Fitting a minibinder to a DUF1801 protein

The target is a DUF1801 domain-containing protein from an uncultured Litoreibacter species, possibly just one domain of it: MLDMTLTTLPAVFDDMPEAEAATLLEARDLIYAEAARLGVGPLEETLKWGQPSVVPPKKSGTTIRLGLLGGKAALFVHCQTTIIDQARELFGGVAEFSGNRALVLGGDPRATTHVICAALTYYQKR

The starting binder has 92 residues: RNWSYSIRIGEDYVLLTLEDDEGETVYIDAATKEKERVARALERIYVEVRRRIPDLRRAVELTIRLAKRLLPGYTYTAFEEDDGSIAIYLEQ

Here is the predicted structure of the unmutated complex.
């Protein structure tokens, strides 16, 4: 019997539609791949308000949340950041964004990579 | 409670930022511009709830429950941010 306080992010996705869970798991894998490429880590996986989250070191970046937006797999970032506004400017014709907070997955994968990398390095010294 | 209020208007969203005099911050992130009236109504509900409920998480939870009744037709999601602030995200 799996303890809810010990549930990993992949197990939480089992309660979602299969296609959307698969999309979120692919995004999770990409977050780890990009973090490794960027030298960002360790990453912490947790539930924030029951929401699957990947947390980089505070000196490096800001949290990426994985979830559904209107039934579609999406990534969420802190609404005060500039991440979504900048990504929309670059990719708004080929990926769907909502508010200053969310990227809907399934569009151009370059938008997904951009948002992930921007979040993982958001606070790096400049 | 005294409130600092700011607003950011994007093409597809309105973001209200509410910071009280103890430094606790709530964001209201409305995903379309027709949602400005609803975002302001949600702000009023939150301010009223916060006067009675000092715990930020509980205040936001009640605010969303009331908003679902008073402002139907929207989806409300709460996000806890790294710094302890909470965003209420609404969409249609």
């Amino acid at each position: 019997m799996l303890d809810m306080t010990l549930t990993t992010l992949p197990a939480v996705f089992d309660d979602m539609p299969e296609a959307e869970a698969a999309t979120l798991l692919e995004a999770r894998d990409l977050i780890y791949a990009e973090a490794a490429r960027l030298g960002v880590g360790p990453l912490e996986e947790t539930l924030k308000w029951g929401q699957p989250s990947v947390v980089p070191p505070k000196k490096s970046g800001t949290t990426i949340r994985l979830g559904l937006l209107g039934g579609k797999a999406a990534l969420f970032v802190h609404c005060q950041t500039t991440i979504i506004d900048q990504a929309r400017e670059l990719f708004g014709g080929v990926a769907e964004f909502s508010g200053n907070r969310a990227l809907v997955l399934g569009g151009d994968p370059r938008a997904t990579t951009h948002v992930i990398c921007a979040a993982l390095t958001y606070y790096q010294k400049r | 409670r005294n409130w600092s209020y700011s607003i950011r208007i994007g093409e597809d969203y309105v973001l209200l930022t509410l910071e009280d005099d103890e430094g606790e911050t709530v964001y209201i992130d409305a995903a379309t511009k027709e949602k400005e009236r609803v975002a302001r109504a949600l702000e009023r509900i939150y301010v009223e709830v916060r006067r009675r409920i000092p715990d930020l998480r509980r205040a936001v939870e009640l605010t969303i429950r009331l908003a679902k009744r008073l402002l139907p037709g929207y989806t409300y999601t709460a996000f806890e941010e790294d710094d302890g602030s909470i965003a209420i995200y609404l969409e249609q």

The binder's fourth strand pairs with the target's backbone at Q51 and R65. Nearby on the target are the exposed ring of W49, the basic K48, R65 and R101, loops at H78–Q80 and G99–N100, and a helix bearing R88. All structures and binding changes here come from computation, not experiment. Substitutions are always in the binder, and the partners they touch belong to the target.

1. Problem: What do D12Y and E19R do to the starting design? Loop residue D12 forms a salt bridge with target R88, while E19 has no lasting partner. Solution: Predicted binding is improved, making this mutant the current lead. Y12 lies against R88, and binder D29 gains a salt bridge with target R101. An aromatic ring may suit arginine's flat, charged tip, though R19 could contribute without touching the target.

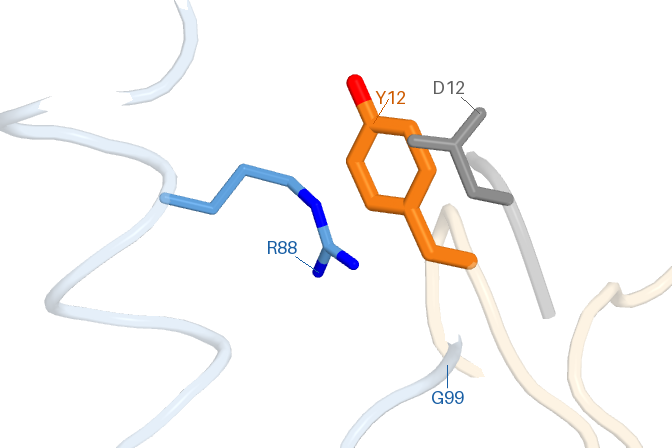
D12Y near target R88 and G99, with the old side chain gray, the new one orange and target residues blue. Here and below, any dashes link polar atoms that lie close in one sampled model; the description keeps to bonds found in a majority of the models.

2. Problem: How do E61K, E80D and D82L fare? E61 touches target W49, E80 bonds to R65 through its backbone, and D82 hydrogen-bonds to T62 and T63. Solution: The mutant is far inferior by the score, and cannot be placed reliably on the target. Leucine cannot make D82's side-chain hydrogen bonds, which is one possible cause.

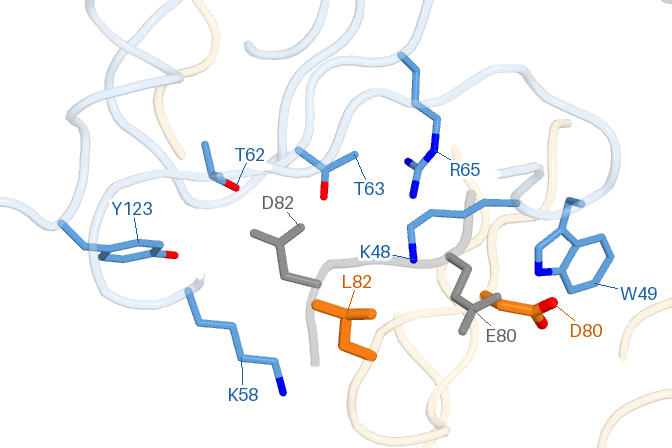
D82L and E80D overlaid on the earlier pose, near target K48, W49, T62, T63 and R65.

3. Problem: What follows from Y12T and F79W? Y12 rests on target R88, and F79 sits among Q51, R65, F76 and R101. Solution: The predicted effect is negative. T12 only grazes R88, and W79 loses contact with F76. Threonine may be too short, or tryptophan a poorer fit.

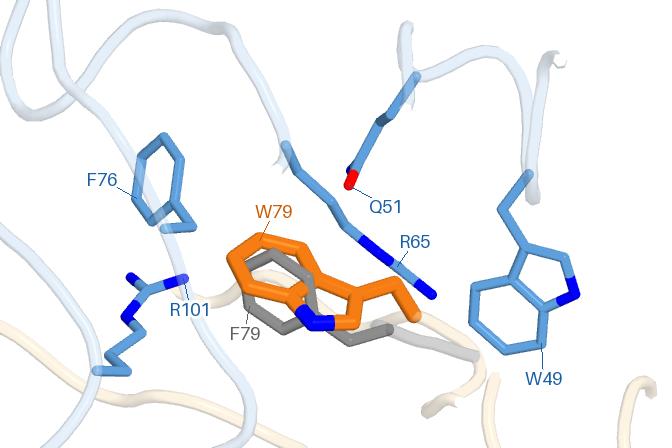
F79W among target W49, Q51, R65, F76 and R101.

4. Problem: What about Y12L with E91P? Y12 meets target R88, and E91, in the last strand, meets L69. Solution: This mutant is predicted to bind worse. Both contacts survive, but binder D82 loses some packing. Leucine lacks a ring to lay against arginine, and proline may distort the strand.

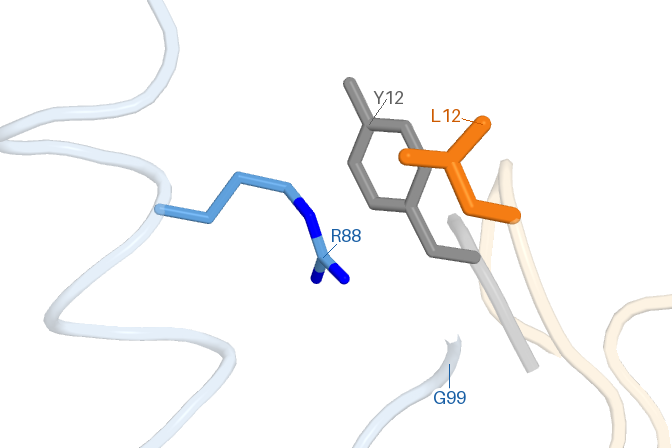
Y12L beside target R88 and G99.

5. Problem: How do Y12E and F79E compare with the current lead? Both replace rings that touch arginines, Y12 at target R88 and F79 at R65 and R101. Solution: Predicted binding is reduced. E12 still touches R88, and E79 forms a salt bridge with R65 but gives up phenylalanine's broad packing. Charge pairing apparently cannot make up for the lost rings.

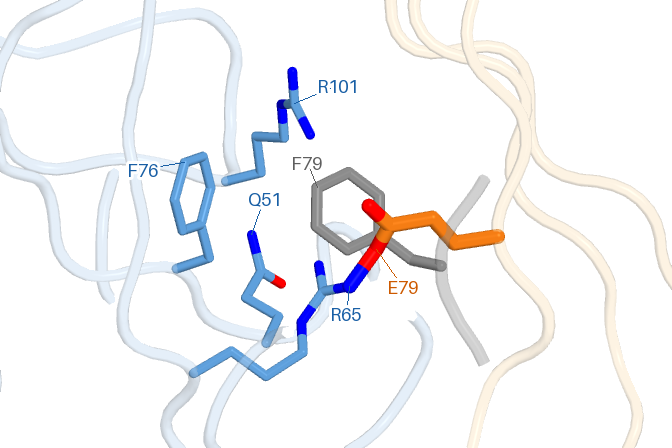
F79E among target Q51, R65, F76 and R101.

6. Problem: What happens with E81Q and Y89M? E81 touches target H78 and pairs with R101, while Y89 hydrogen-bonds to S98 and touches R101. Solution: The mutant is inferior by the score. Q81 trades the salt bridge for hydrogen bonds to H78, C79 and R101. M89 touches L69, F76, S98 and R101, but its lack of a hydroxyl for S98 may be costly.

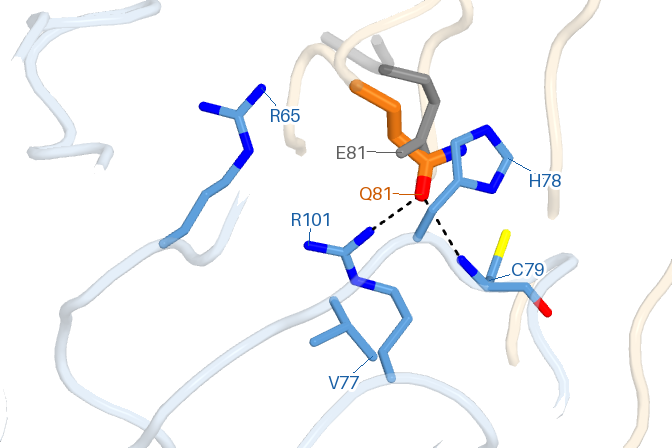
E81Q near target R65, H78, C79 and R101.

7. Problem: Where do R8S and E81L take the design? R8 hydrogen-bonds to the backbone of target C79 and Q80, and E81 pairs with R101. Solution: Predicted binding is sharply reduced, with no trustworthy model of the complex. Serine is probably too short to reach the loop, and leucine offers R101 no polar partner.

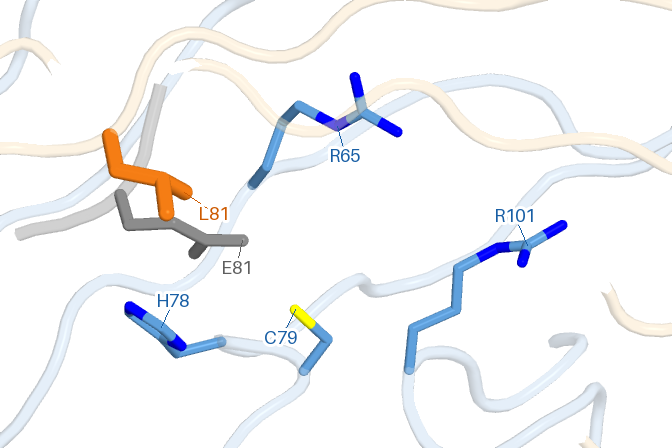
E81L near target R65, H78, C79 and R101.

8. Problem: What is the effect of D29E and T77I? D29 forms a salt bridge with target R101, and T77 only brushes Q51. Solution: The mutant is predicted to bind better and becomes the current lead. E29 keeps the bridge and also hydrogen-bonds to the N100 backbone, so its extra reach plausibly helps. I77 stays peripheral, but isoleucine's preference for strands could contribute.

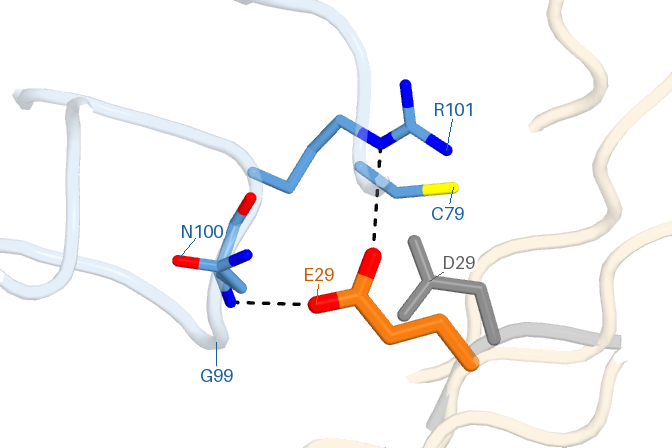
D29E near target C79, G99, N100 and R101.

9. Problem: How does the site respond to R8Y and F79W? R8 bonds to the target's C79 backbone, and F79 contacts Q51, R65, F76 and R101. Solution: The predicted effect is negative. Y8 has no stable partner, while W79 keeps all of phenylalanine's. The lost hydrogen bond may matter, although tryptophan has now appeared in two weaker-scoring mutants.

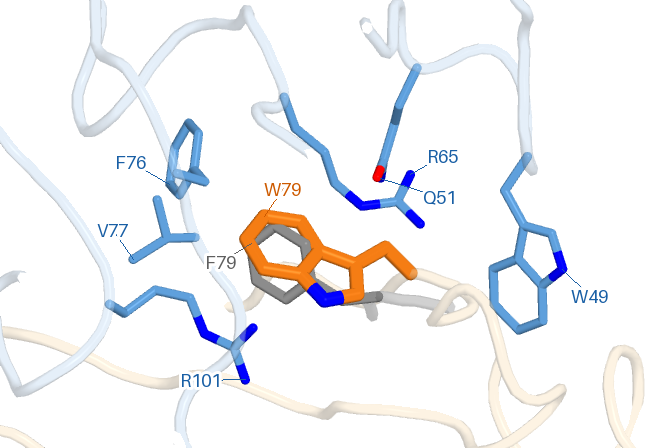
F79W with target W49, Q51, R65, F76 and R101.

10. Problem: What comes of Y27H and Y89Q? Y27 covers target H78, C79 and Q80, while Y89 hydrogen-bonds to S98 and G99 and leans on R101. Solution: Predicted binding falls steeply. H27 loses H78, and Q89 manages only a hydrogen bond to R101. Losing the hold on S98 and G99 is a likely cause, though the substitutions are not tested separately.

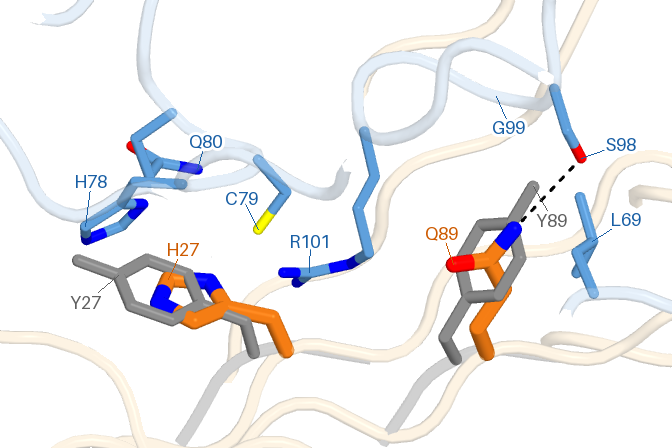
Y89Q and Y27H near target H78, C79, Q80, S98, G99 and R101.

11. Problem: What do R57I and V60A change? Both original residues sit in the binder's second helix, against target W49. Solution: The mutant is predicted to bind worse. Neither replacement stays in touch with W49, and binder E61 loses it too. Binder E80 picks up the ring, but apparently cannot replace the cover the helix gave.

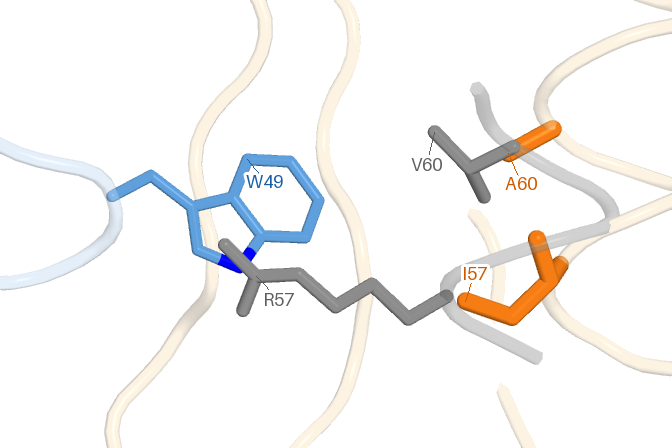
R57I and V60A beside target W49.

12. Problem: How does A31R with E81D perform? A31 skims target S98 and G99, and E81 meets H78 and R101. Solution: It is inferior by the score. D81 bridges both R65 and R101, and R31 remains marginal, but binder E29 lets go of N100. That loss, or a positive charge added near a basic surface, may explain the result.

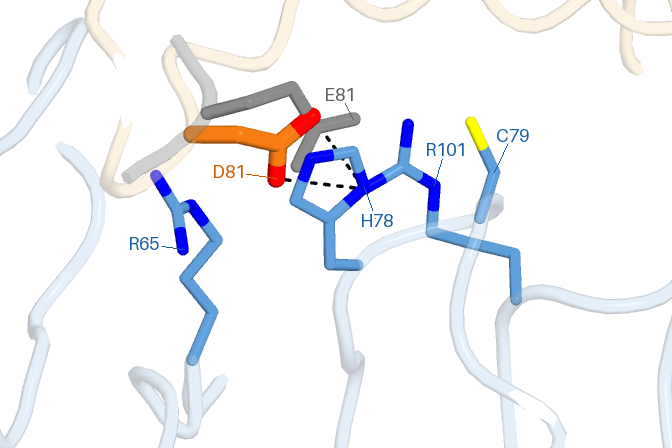
E81D near target R65, H78, C79 and R101.

13. Problem: What do K35F, D55S and E91V bring? Loop residues K35 and D55 have no regular target partners, while E91 touches L69 and hydrogen-bonds to S98. Solution: The predicted effect is positive, and all three enter the current lead. F35 and S55 stay off the interface, and V91 makes only faint contact. Binder E29 gains target C79, but several hydrogen bonds disappear, so the contacts do not explain the gain.

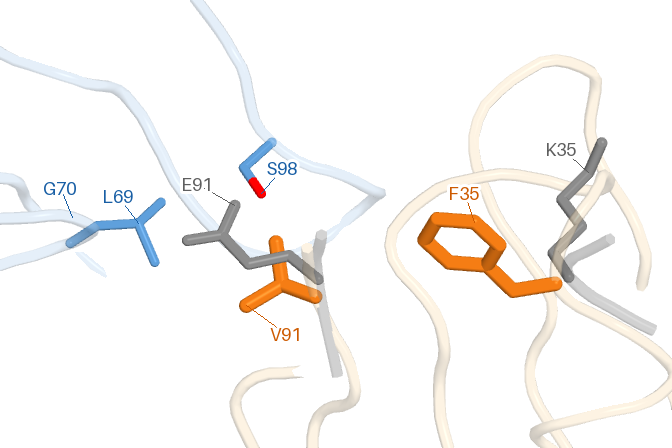
E91V and K35F, with target L69, G70 and S98.

14. Problem: What results from R8K, Y12F and E80D? R8 now only skirts target C79 and Q80, Y12 rests on R88, and E80 contacts W49 and the R65 backbone. Solution: Predicted binding is reduced. K8 loses touch, F12 keeps R88, and D80 adds a hydrogen bond to W49. However, binder A78 loses its backbone bond to Q51, suggesting weaker strand pairing.

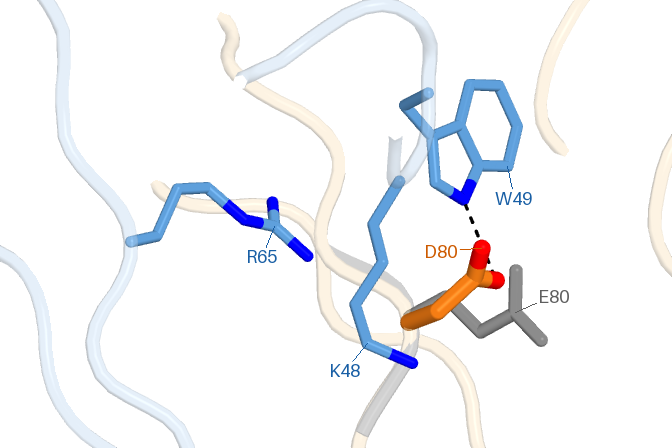
E80D near target K48, W49 and R65.

15. Problem: How do E29Y and E81Q work out? Both glutamates form salt bridges with target R101, with E29 also touching C79 and E81 touching H78. Solution: The mutant is predicted to bind much worse, and its position on the target is uncertain. Removing both acids leaves R101 without its countercharges, and tyrosine's bulk may add to the trouble.

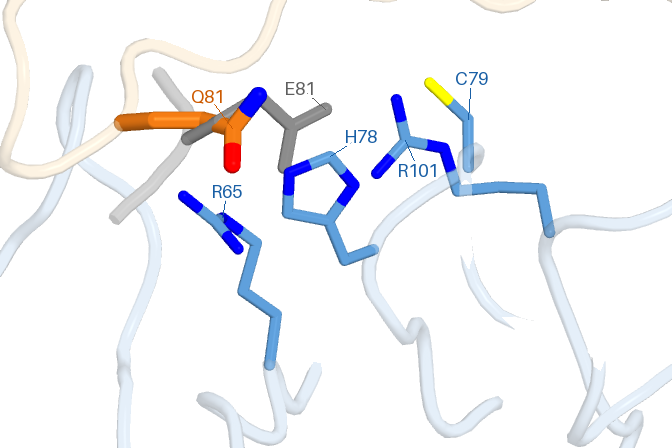
E81Q overlaid on the earlier pose, near target R65, H78, C79 and R101.

16. Problem: What about R8K with A78S? R8 lightly contacts the target's C79 loop, while A78 touches W49 and bonds to Q51 through its backbone. Solution: The predicted effect is negative. K8 again finds no partner, and S78 keeps alanine's contacts. A hydroxyl may suit the W49 ring less well, but the contacts give no clear cause.

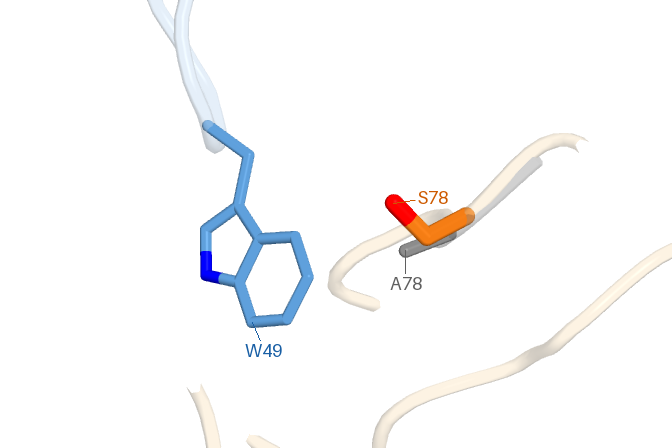
A78S beside target W49.

17. Problem: What happens with Y27T and I86A? Y27 spans target H78, C79 and Q80, hydrogen-bonding to the last, and I86 touches W49. Solution: The mutant is superior by the score and takes over as the current lead. T27 keeps C79 and the Q80 bond, and A86 still meets W49. Binder R8 now bonds to Q80, while binder E81 and D82 gain salt bridges with R65 and K48. Smaller side chains may let the surfaces settle together.

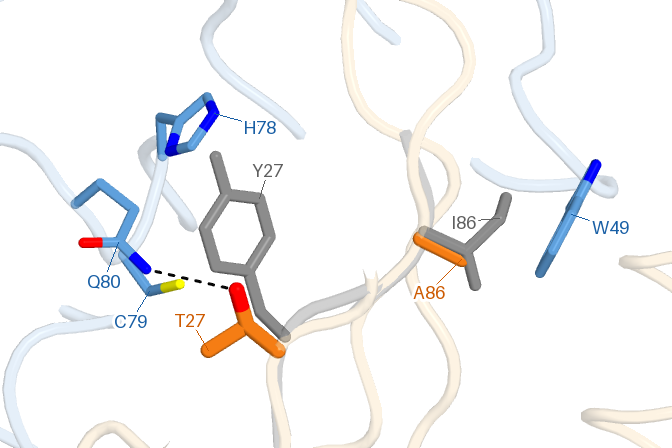
Y27T and I86A near target W49, H78, C79 and Q80.

18. Problem: How do A31E and E81Q compare? A31 sits at the fringe of target S98 and G99, while E81 pairs with R65 and R101 and touches H78. Solution: Predicted binding is essentially unchanged, so the current lead stays. Q81 keeps only H78, and E31 hydrogen-bonds to S98. The charge at 81 thus seems dispensable here, perhaps because E29 remains and E31 compensates.

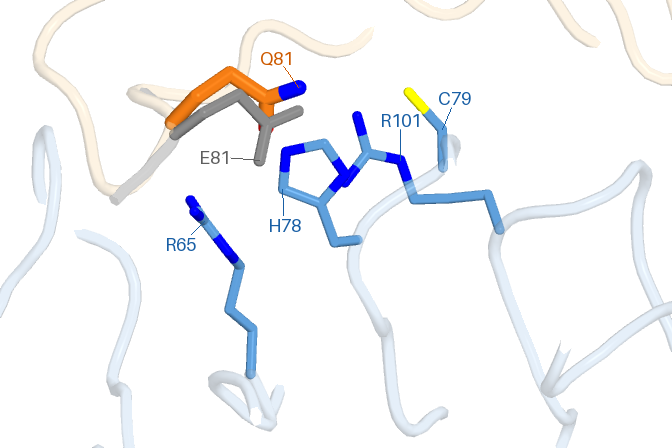
E81Q with target R65, H78, C79 and R101.

19. Problem: What do A78G and E81P do to the fourth strand? A78 contacts target W49 and the Q51 backbone, and E81 meets R65, H78 and R101. Solution: The mutant is predicted to bind worse. G78 keeps the backbone bond but loses W49, and P81 has no lasting contact. Both residues also tend to destabilize strands.

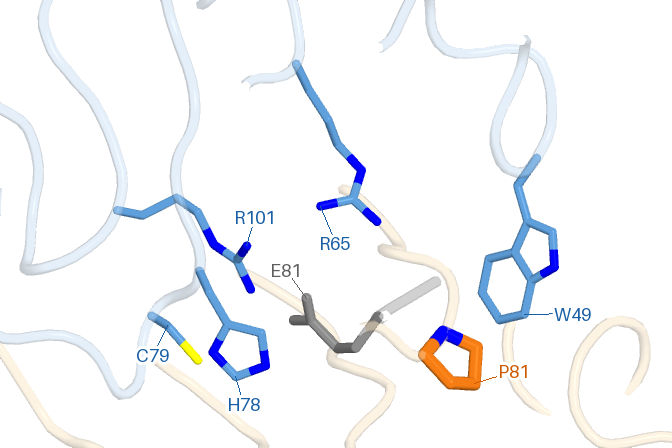
E81P near target W49, R65, H78, C79 and R101.

The best design overall is mutant 17, which carries D12Y, E19R, Y27T, D29E, K35F, D55S, T77I, I86A and E91V. It is predicted to bind far better than the start, with a confidently modelled interface: RNWSYSIRIGEYYVLLTLRDDEGETVTIEAATKEFERVARALERIYVEVRRRIPSLRRAVELTIRLAKRLLPGYTYIAFEEDDGSAAIYLVQ

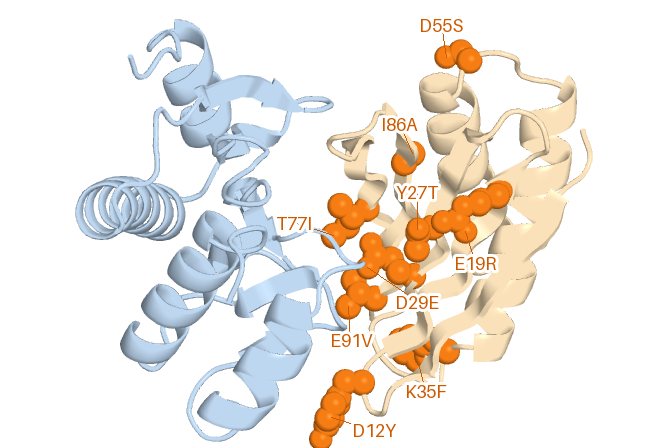
The final complex, with the target pale blue, the binder pale orange and side chains that differ from the start as orange spheres.

What does this target want? Substitutions always come in groups here, so single-position preferences are inferences. The predictions favor an intact binder strand at 78–81, paired with target Q51 and R65, with phenylalanine at 79 against F76 and the arginines. Target W49 is best covered by binder R57, V60, A78 and E80, while alanine suffices at 86.

The predictions also favor acids facing the basic patch: binder E29 at target R101, E81 at R65 and R101, and D82 at K48. Glutamine is tolerated at 81 when accompanied by E31. Tyrosine suits binder position 12, against target R88, and position 89, at S98 and G99. Binder R8 and a compact T27 supply hydrogen bonds to target Q80.

The models argue against removing both acids from target R101, uncovering W49, replacing the rings at binder positions 12, 79 and 89, or putting glycine and proline into the pairing strand.